The starting design is a 125-residue nanobody (VHH) modelled against the large ribosomal subunit protein uL30 from a Chloroflexota bacterium. All structures here are predicted, and every outcome is computed from them rather than measured.

Target: MPELQIRQTKSMIGAKQGQRRTLAALGLGSIGRESVRPDTSDVRAMVAVVQHLVEVKQGNSEGDNV

Starting nanobody: QVQLQESGGGTVQPGGSLKLSCSAAPEILRNAVLTGWFRQAPGQEREFVAGIANEGGSTYYADSVKGRFTISRDNAMNAVYLQMNSVKAEDTAVYYCAALEVVERGGRYPYITYWGQGTQVTVSS

Structure prediction before any mutation:
């Protein structure tokens, strides 16, 4: 099952309201926070909105591992 | 009341061009963080194609379409467009206009995606 590992790497200071809401929807909000989400088209669209603030790795969950 | 409506689909030759349009309700455009296009080919899951941010107008593309497709928006017409150039057989799919809204509910931030009904694009010689 494909999943995305998302880590916020930059502050949302100066970010637009939509970007801050999008970070929150991804389970983020501060530098260093990490979240795991399904690799779905909706999630990828949200990542695109905040792509300048996050790092993304596509990982497999092998029983919740690689 | 239809909130998002696609038009412009059809049959196009490989290497050709086609322009899709999406008419969106003003409420949808006002509330969304992103408006854009997704597609679904037979037997495959729906995939993100392109999007345009409601704030600032930044554009985003799937790797499979970068350099070939261009998304744009006309705020006066409440419309979003997808210019498809250099189309390939793999671009054959139903294309959906969509708007993504993030809402706040009880300290959580769920998202809602509003979908159009879809328009067929077929790349065939």

Residues are numbered sequentially along each chain, not by an antibody scheme. The nanobody lies across two helical stretches of the target. On one, binder Val33 meets Gly18, Glu55 hydrogen-bonds to the backbone of Gln17 and Gly18, and Val102 and Tyr109 cover Arg21, Ala24 and Ala25. On the other, binder Leu34, Tyr60, Leu100 and Tyr111 cover a nonpolar patch of Ala45, Met46, Ala48 and Val49. Framework residues Phe38 and Phe48 rest against target Ser41 and Ala45, and binder Thr113 hydrogen-bonds to Asp42.

Each trial is compared with the best design so far, called the reference.

## Trial 1: A53M

A53M, in CDR2, is predicted to stabilize the complex. Ala53 has no steady contact with the target, whereas methionine reaches both Gly18 and Val49. Its long, flexible side chain probably fills space between the two helices, where glycine leaves room for it. Binder Phe38 and Trp115 also gain contact with target Asp42. This design becomes the reference.

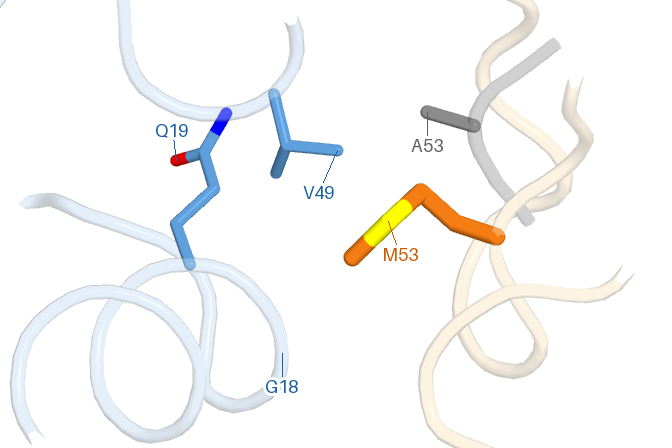
A53M beside target Gly18, Gln19 and Val49, with the old side chain gray, the new one orange and target residues blue. In every panel, a dashed line is a polar contact in that particular model; the text follows the consensus of the predictions, so the two can differ.

## Trial 2: P110Y

P110Y, in CDR3, is predicted to be neutral. Proline makes no lasting target contact, and tyrosine only grazes target Ala25, so the large ring seems to bury little new surface. The reference is unchanged.

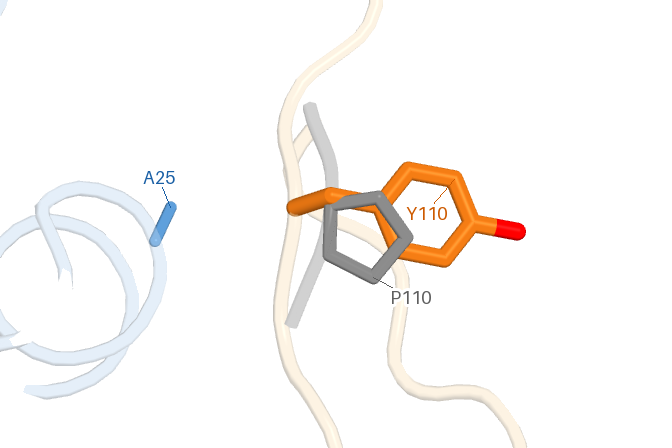
P110Y with target Ala25.

## Trial 3: M53V and Y109L

Together, M53V and Y109L rank lower. The shorter Val53 still touches target Val49 but no longer reaches Gly18. In CDR3, Leu109 gives up the tyrosine's contact with target Ala24, and binder Val102 loses its backbone hydrogen bond to Arg21. Either change could be responsible, and neither is kept.

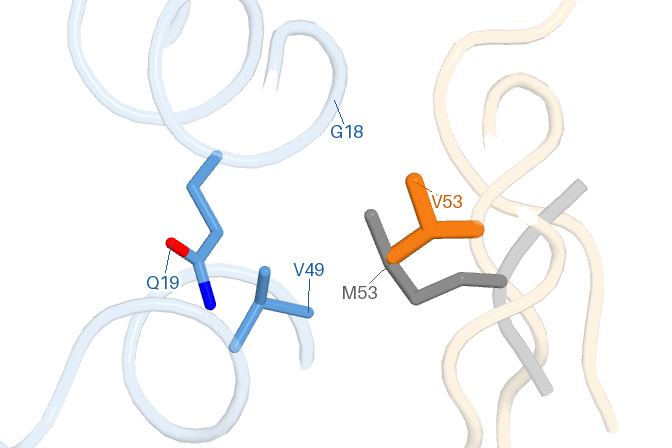
M53V with target Gly18, Gln19 and Val49.

## Trial 4: L34T and V102E

The pair L34T and V102E is computed to be strongly unfavorable. The variant cannot be placed reliably on the target, so its contacts are unknown. In the reference, binder Leu34 in CDR1 covers Ala45 and Val49, while Val102 in CDR3 lies against Arg21 and Ala25. Making both more polar plausibly weakens contact with both helices, even though glutamate might look like a partner for Arg21. Both changes are discarded.

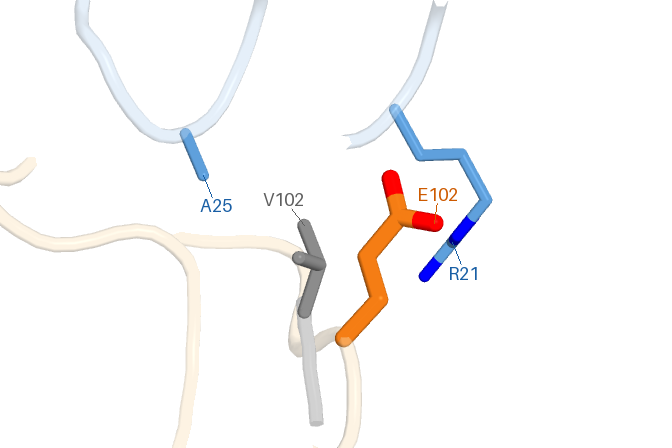
V102E near target Arg21 and Ala25, with the variant laid onto the earlier design's pose.

## Trial 5: V102I

V102I ranks level with the reference. Isoleucine keeps the backbone hydrogen bond to target Arg21 and the contacts with Arg21 and Ala25, and it also reaches Thr22. Elsewhere, binder Leu100 loses touch with Asp42. An added contact need not bring a net gain, and Val102 stays.

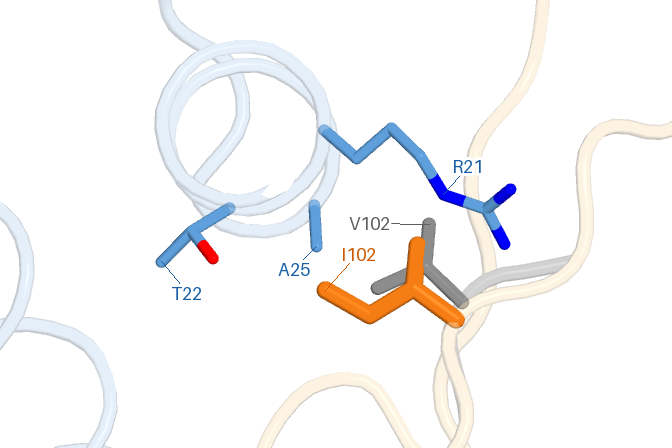
V102I with target Arg21, Thr22 and Ala25.

## Trial 6: Y111H

Y111H, in CDR3, is predicted to destabilize the complex. Histidine touches target Met46 as tyrosine does, but binder Phe38, Leu100 and Trp115 all lose contact with Asp42. The smaller, more polar ring may be a poorer cover for methionine and a poorer support for the neighboring side chains. Tyr111 is retained.

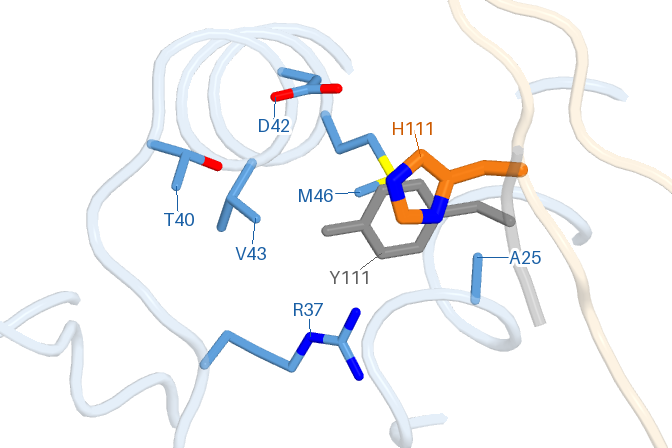
Y111H among target Ala25, Arg37, Thr40, Asp42, Val43 and Met46.

## Trial 7: L100I and E101Q

Combining L100I and E101Q in CDR3 is predicted to be beneficial. Ile100 meets the same target residues as leucine, Asp42 and Met46, and position 101 has no steady contact as either glutamate or glutamine. The contacts therefore do not explain the gain. Isoleucine's branching might steady the loop, or removing a charge might help, but the two effects cannot be separated. Both changes enter the reference.

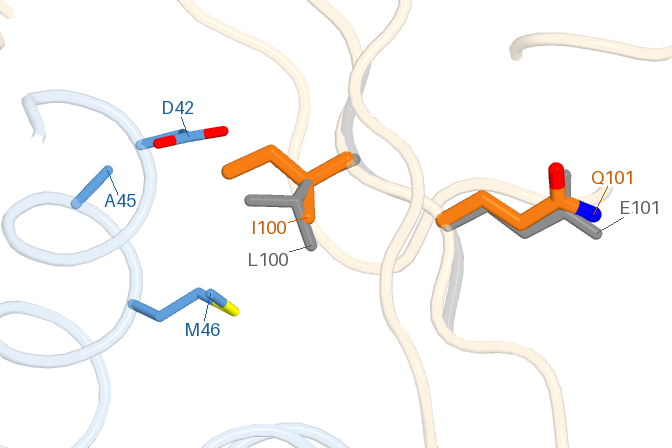
L100I and E101Q with target Asp42, Ala45 and Met46.

## Trial 8: L34I

The computed effect of L34I is negligible. Leucine touches target Ala45 and Val49, while isoleucine touches Met46 and Val49. A side chain of the same size and hydrophobicity apparently serves equally well on this nonpolar patch. Leu34 remains.

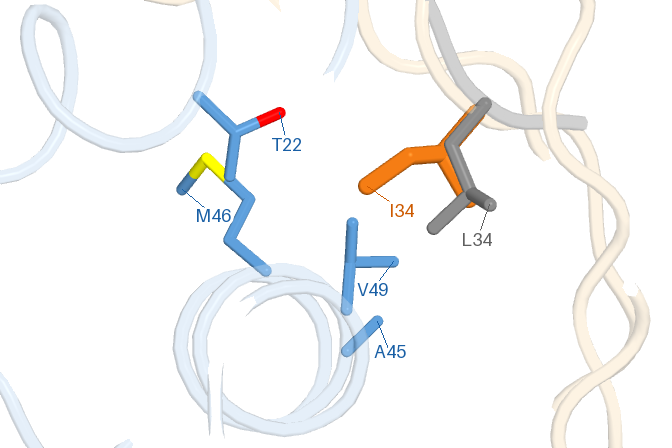
L34I with target Thr22, Ala45, Met46 and Val49.

## Trial 9: V33I and Y60F

V33I with Y60F ranks about the same as the reference. In CDR1, Ile33 adds target Thr22 to valine's contact with Arg21. In CDR2, Phe60 keeps the ring against Ala48 and Val49 but lacks the hydrogen bond to Gln19 that Tyr60 makes in the current reference. That bond seems dispensable, unless Ile33 offsets its loss. Neither change is adopted.

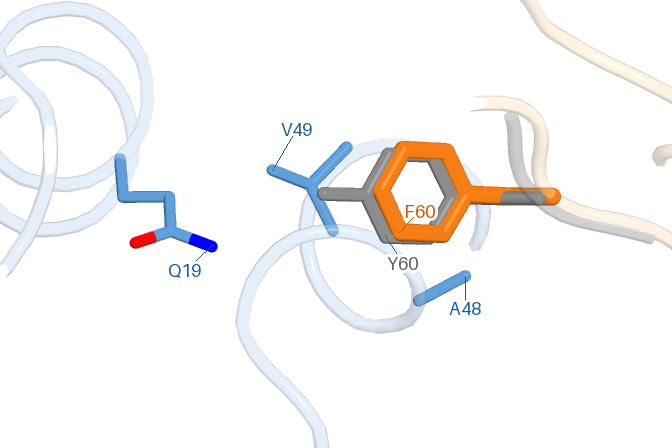
Y60F with target Gln19, Ala48 and Val49.

## Trial 10: I100P

I100P is predicted to be strongly deleterious. The nanobody shifts on the target, and position 100 moves from Asp42 and Met46 to Ala45 and Val49. Binder Leu34 loses Ala45, and Phe38 trades Ser41 for Arg44. Proline restricts the backbone and lacks an amide hydrogen, so it probably distorts the base of CDR3 in a way leucine and isoleucine do not. The reference keeps Ile100.

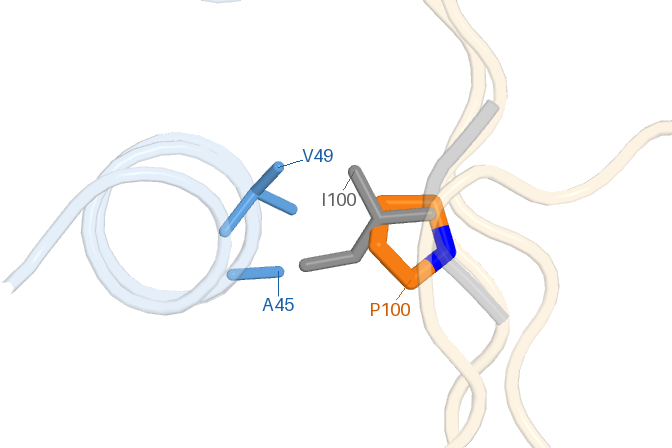
I100P with target Ala45 and Val49, the old binder laid onto the new pose.

## Trial 11: V102I

Tried on the reference that now carries Ile100 and Gln101, V102I is again predicted to be neutral. It preserves the backbone hydrogen bond to target Arg21 and adds contact with Thr22, while binder Val33 moves from Arg21 to Gly18. The site appears to accommodate the extra carbon without rewarding it, and valine stays.

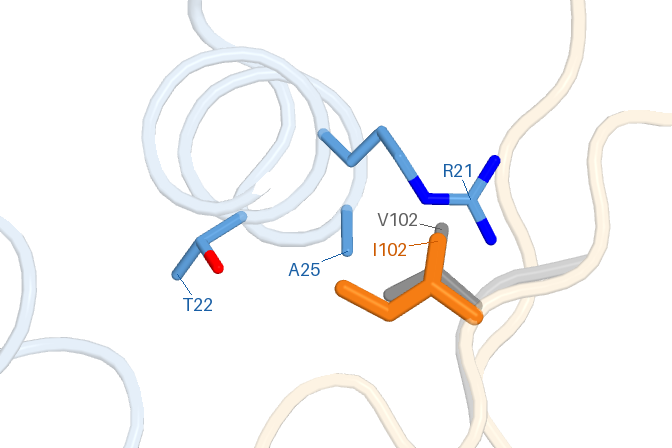
V102I with target Arg21, Thr22 and Ala25.

## Trial 12: V33T and P110Y

V33T together with P110Y is computed to be favorable. Thr33 lies against target Gly18, where valine in the reference touches Arg21, and Tyr110 again only brushes Ala25. P110Y alone was neutral on an earlier reference, which points toward V33T or the combination. Threonine resembles valine in shape, and its hydroxyl may suit the polar surroundings, though no hydrogen bond to the target appears. Both changes are carried forward.

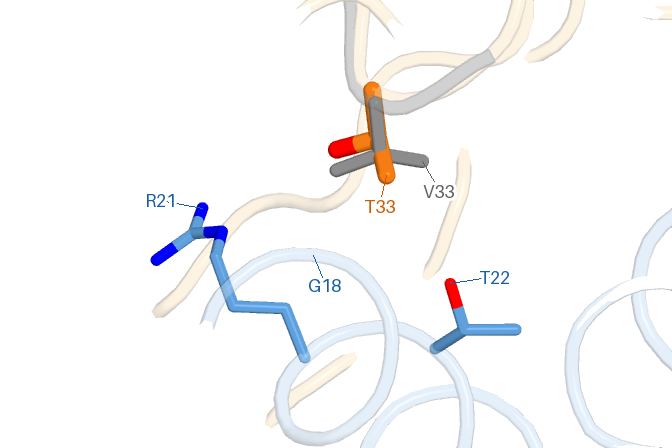
V33T with target Gly18, Arg21 and Thr22.

## Trial 13: L34N and Y109L

With L34N and Y109L, the design ranks far lower. No dependable binding arrangement emerges. Asparagine replaces the leucine that covers target Ala45 and Val49 with a polar amide, while Y109L removes the ring beside Ala24. The result echoes trial 4, which also made position 34 polar, but each time another change came with it. The reference stands.

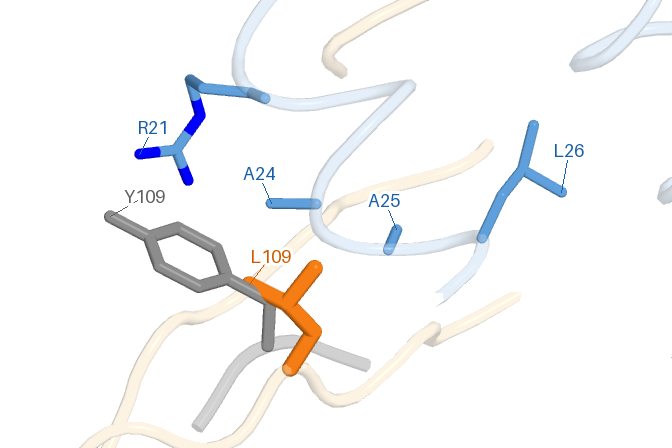
Y109L near target Arg21, Ala24, Ala25 and Leu26, with the variant laid onto the earlier design's pose.

## Trial 14: Y60L and Y109N

Y60L plus Y109N is predicted to destabilize the complex greatly. Leu60 keeps target Val49 but loses Ala48. Asn109 still touches Ala24, although a small amide presumably shields that nonpolar surface less well than an aromatic ring. These modest differences in contact do not account for the size of the drop. Both tyrosines stay.

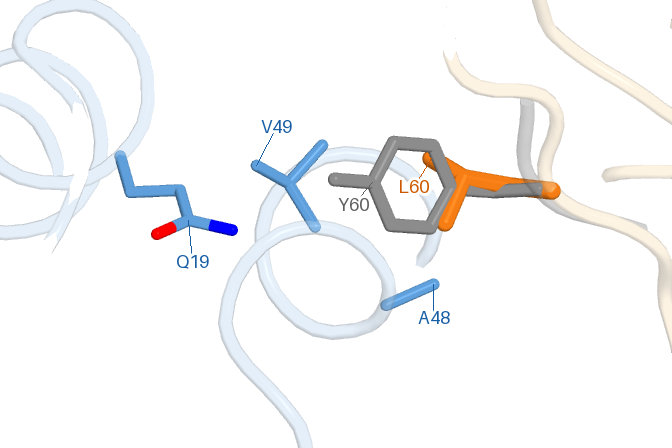
Y60L with target Gln19, Ala48 and Val49.

## Trial 15: S58N

S58N, in CDR2, leaves the ranking essentially unchanged. Serine makes only slight contact with target Lys16, whereas asparagine forms a hydrogen bond to it. On this loop at the edge of the site, the bond probably just replaces one with water. Ser58 is kept.

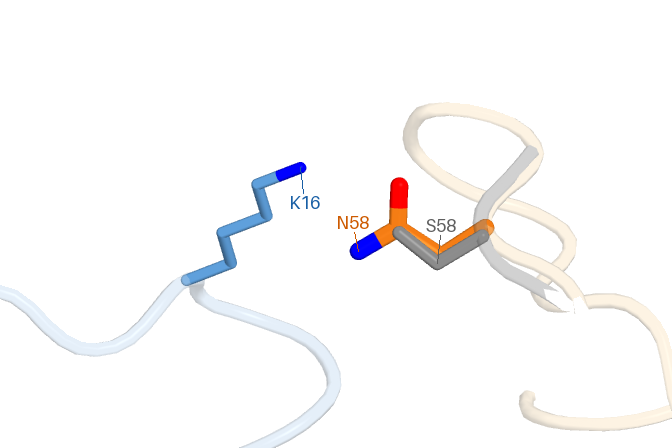
S58N with target Lys16.

## Trial 16: Y60L and V103L

Y60L paired with V103L is predicted to be neutral. Leu60 again holds target Val49 and loses Ala48, and position 103 in CDR3 only skims Arg21 with either side chain. Since Y60L is tolerated here, Y109N becomes the likelier cause of the drop in trial 14, provided Leu103 is not compensating. The reference does not change.

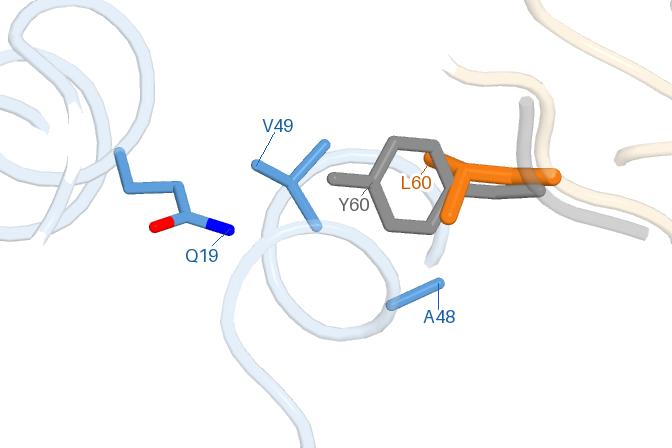
Y60L with target Gln19, Ala48 and Val49.

## Trial 17: Y110F

Y110F makes no appreciable difference to the ranking. Both rings have only a glancing contact with target Ala25, and the hydroxyl appears to contribute little. Tyr110 remains.

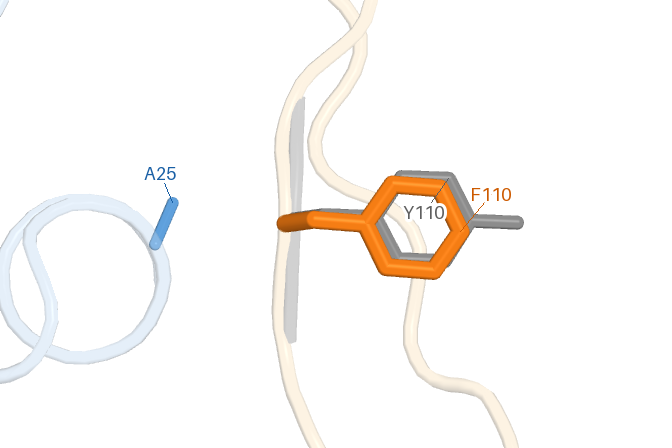
Y110F with target Ala25.

## Trial 18: L34F and Y111F

L34F and Y111F together are computed to be unfavorable. Phe34 touches target Ala45 and Val49 as leucine does, and Phe111 adds Ala25, Asp42 and Val43 to the contact with Met46. The wider contact does not explain the lower rank. Phe34 may crowd its site, or the hydroxyl of Tyr111 may matter. Neither change is kept.

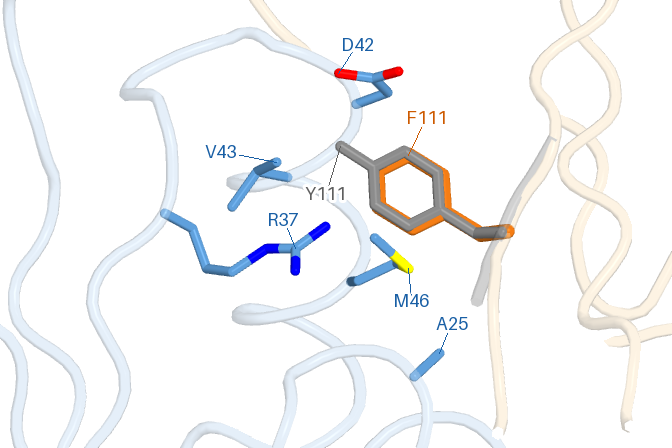
Y111F among target Ala25, Arg37, Asp42, Val43 and Met46.

## The best design

The design from trial 12 is the best overall. It carries V33T, A53M, L100I, E101Q and P110Y, ranks far higher than the start, and has a confidently predicted interface.

Final nanobody: QVQLQESGGGTVQPGGSLKLSCSAAPEILRNATLTGWFRQAPGQEREFVAGIMNEGGSTYYADSVKGRFTISRDNAMNAVYLQMNSVKAEDTAVYYCAAIQVVERGGRYYYITYWGQGTQVTVSS

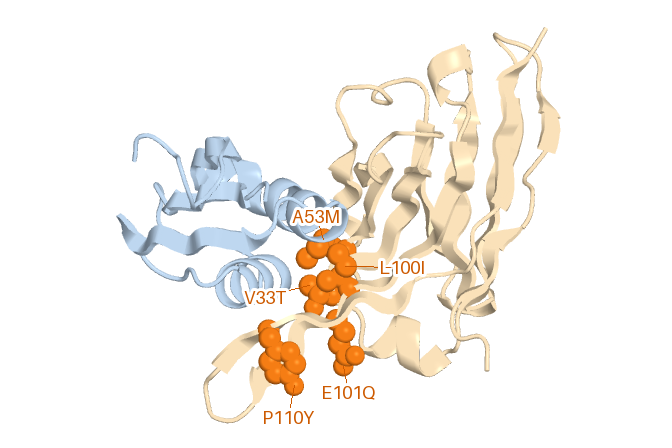
The whole final complex, with the target pale blue, the binder pale orange and side chains that differ from the start as orange spheres.

## What this target wants

The predictions favor hydrophobic coverage of target Ala45, Met46, Ala48 and Val49. Binder position 34 suits leucine or isoleucine, position 100 isoleucine or leucine, and position 111 tyrosine. Position 60 appears to accept tyrosine, phenylalanine or leucine. Methionine at 53, spanning target Gly18 and Val49, is the only change predicted to help when made alone.

Along the helix bearing target Arg21, the favored design has threonine at 33, Glu55 bonding to the backbone of Gln17 and Gly18, and valine at 102, where isoleucine does as well. Tyr109 covers Ala24, and every variant that replaces it ranks lower, though always alongside another change. Binder Phe38, Arg46, Phe48, Thr113 and Trp115 complete the interface around target Ser41, Asp42 and Ala45, but are untested.

The predictions argue against proline at 100 and histidine at 111. On the weaker evidence of paired changes, they also disfavor polar residues at 34, glutamate at 102, valine at 53, and phenylalanine at both 34 and 111. Extra bulk or an added hydrogen bond at the rim, as at binder positions 58, 103 and 110, brings no computed gain of its own.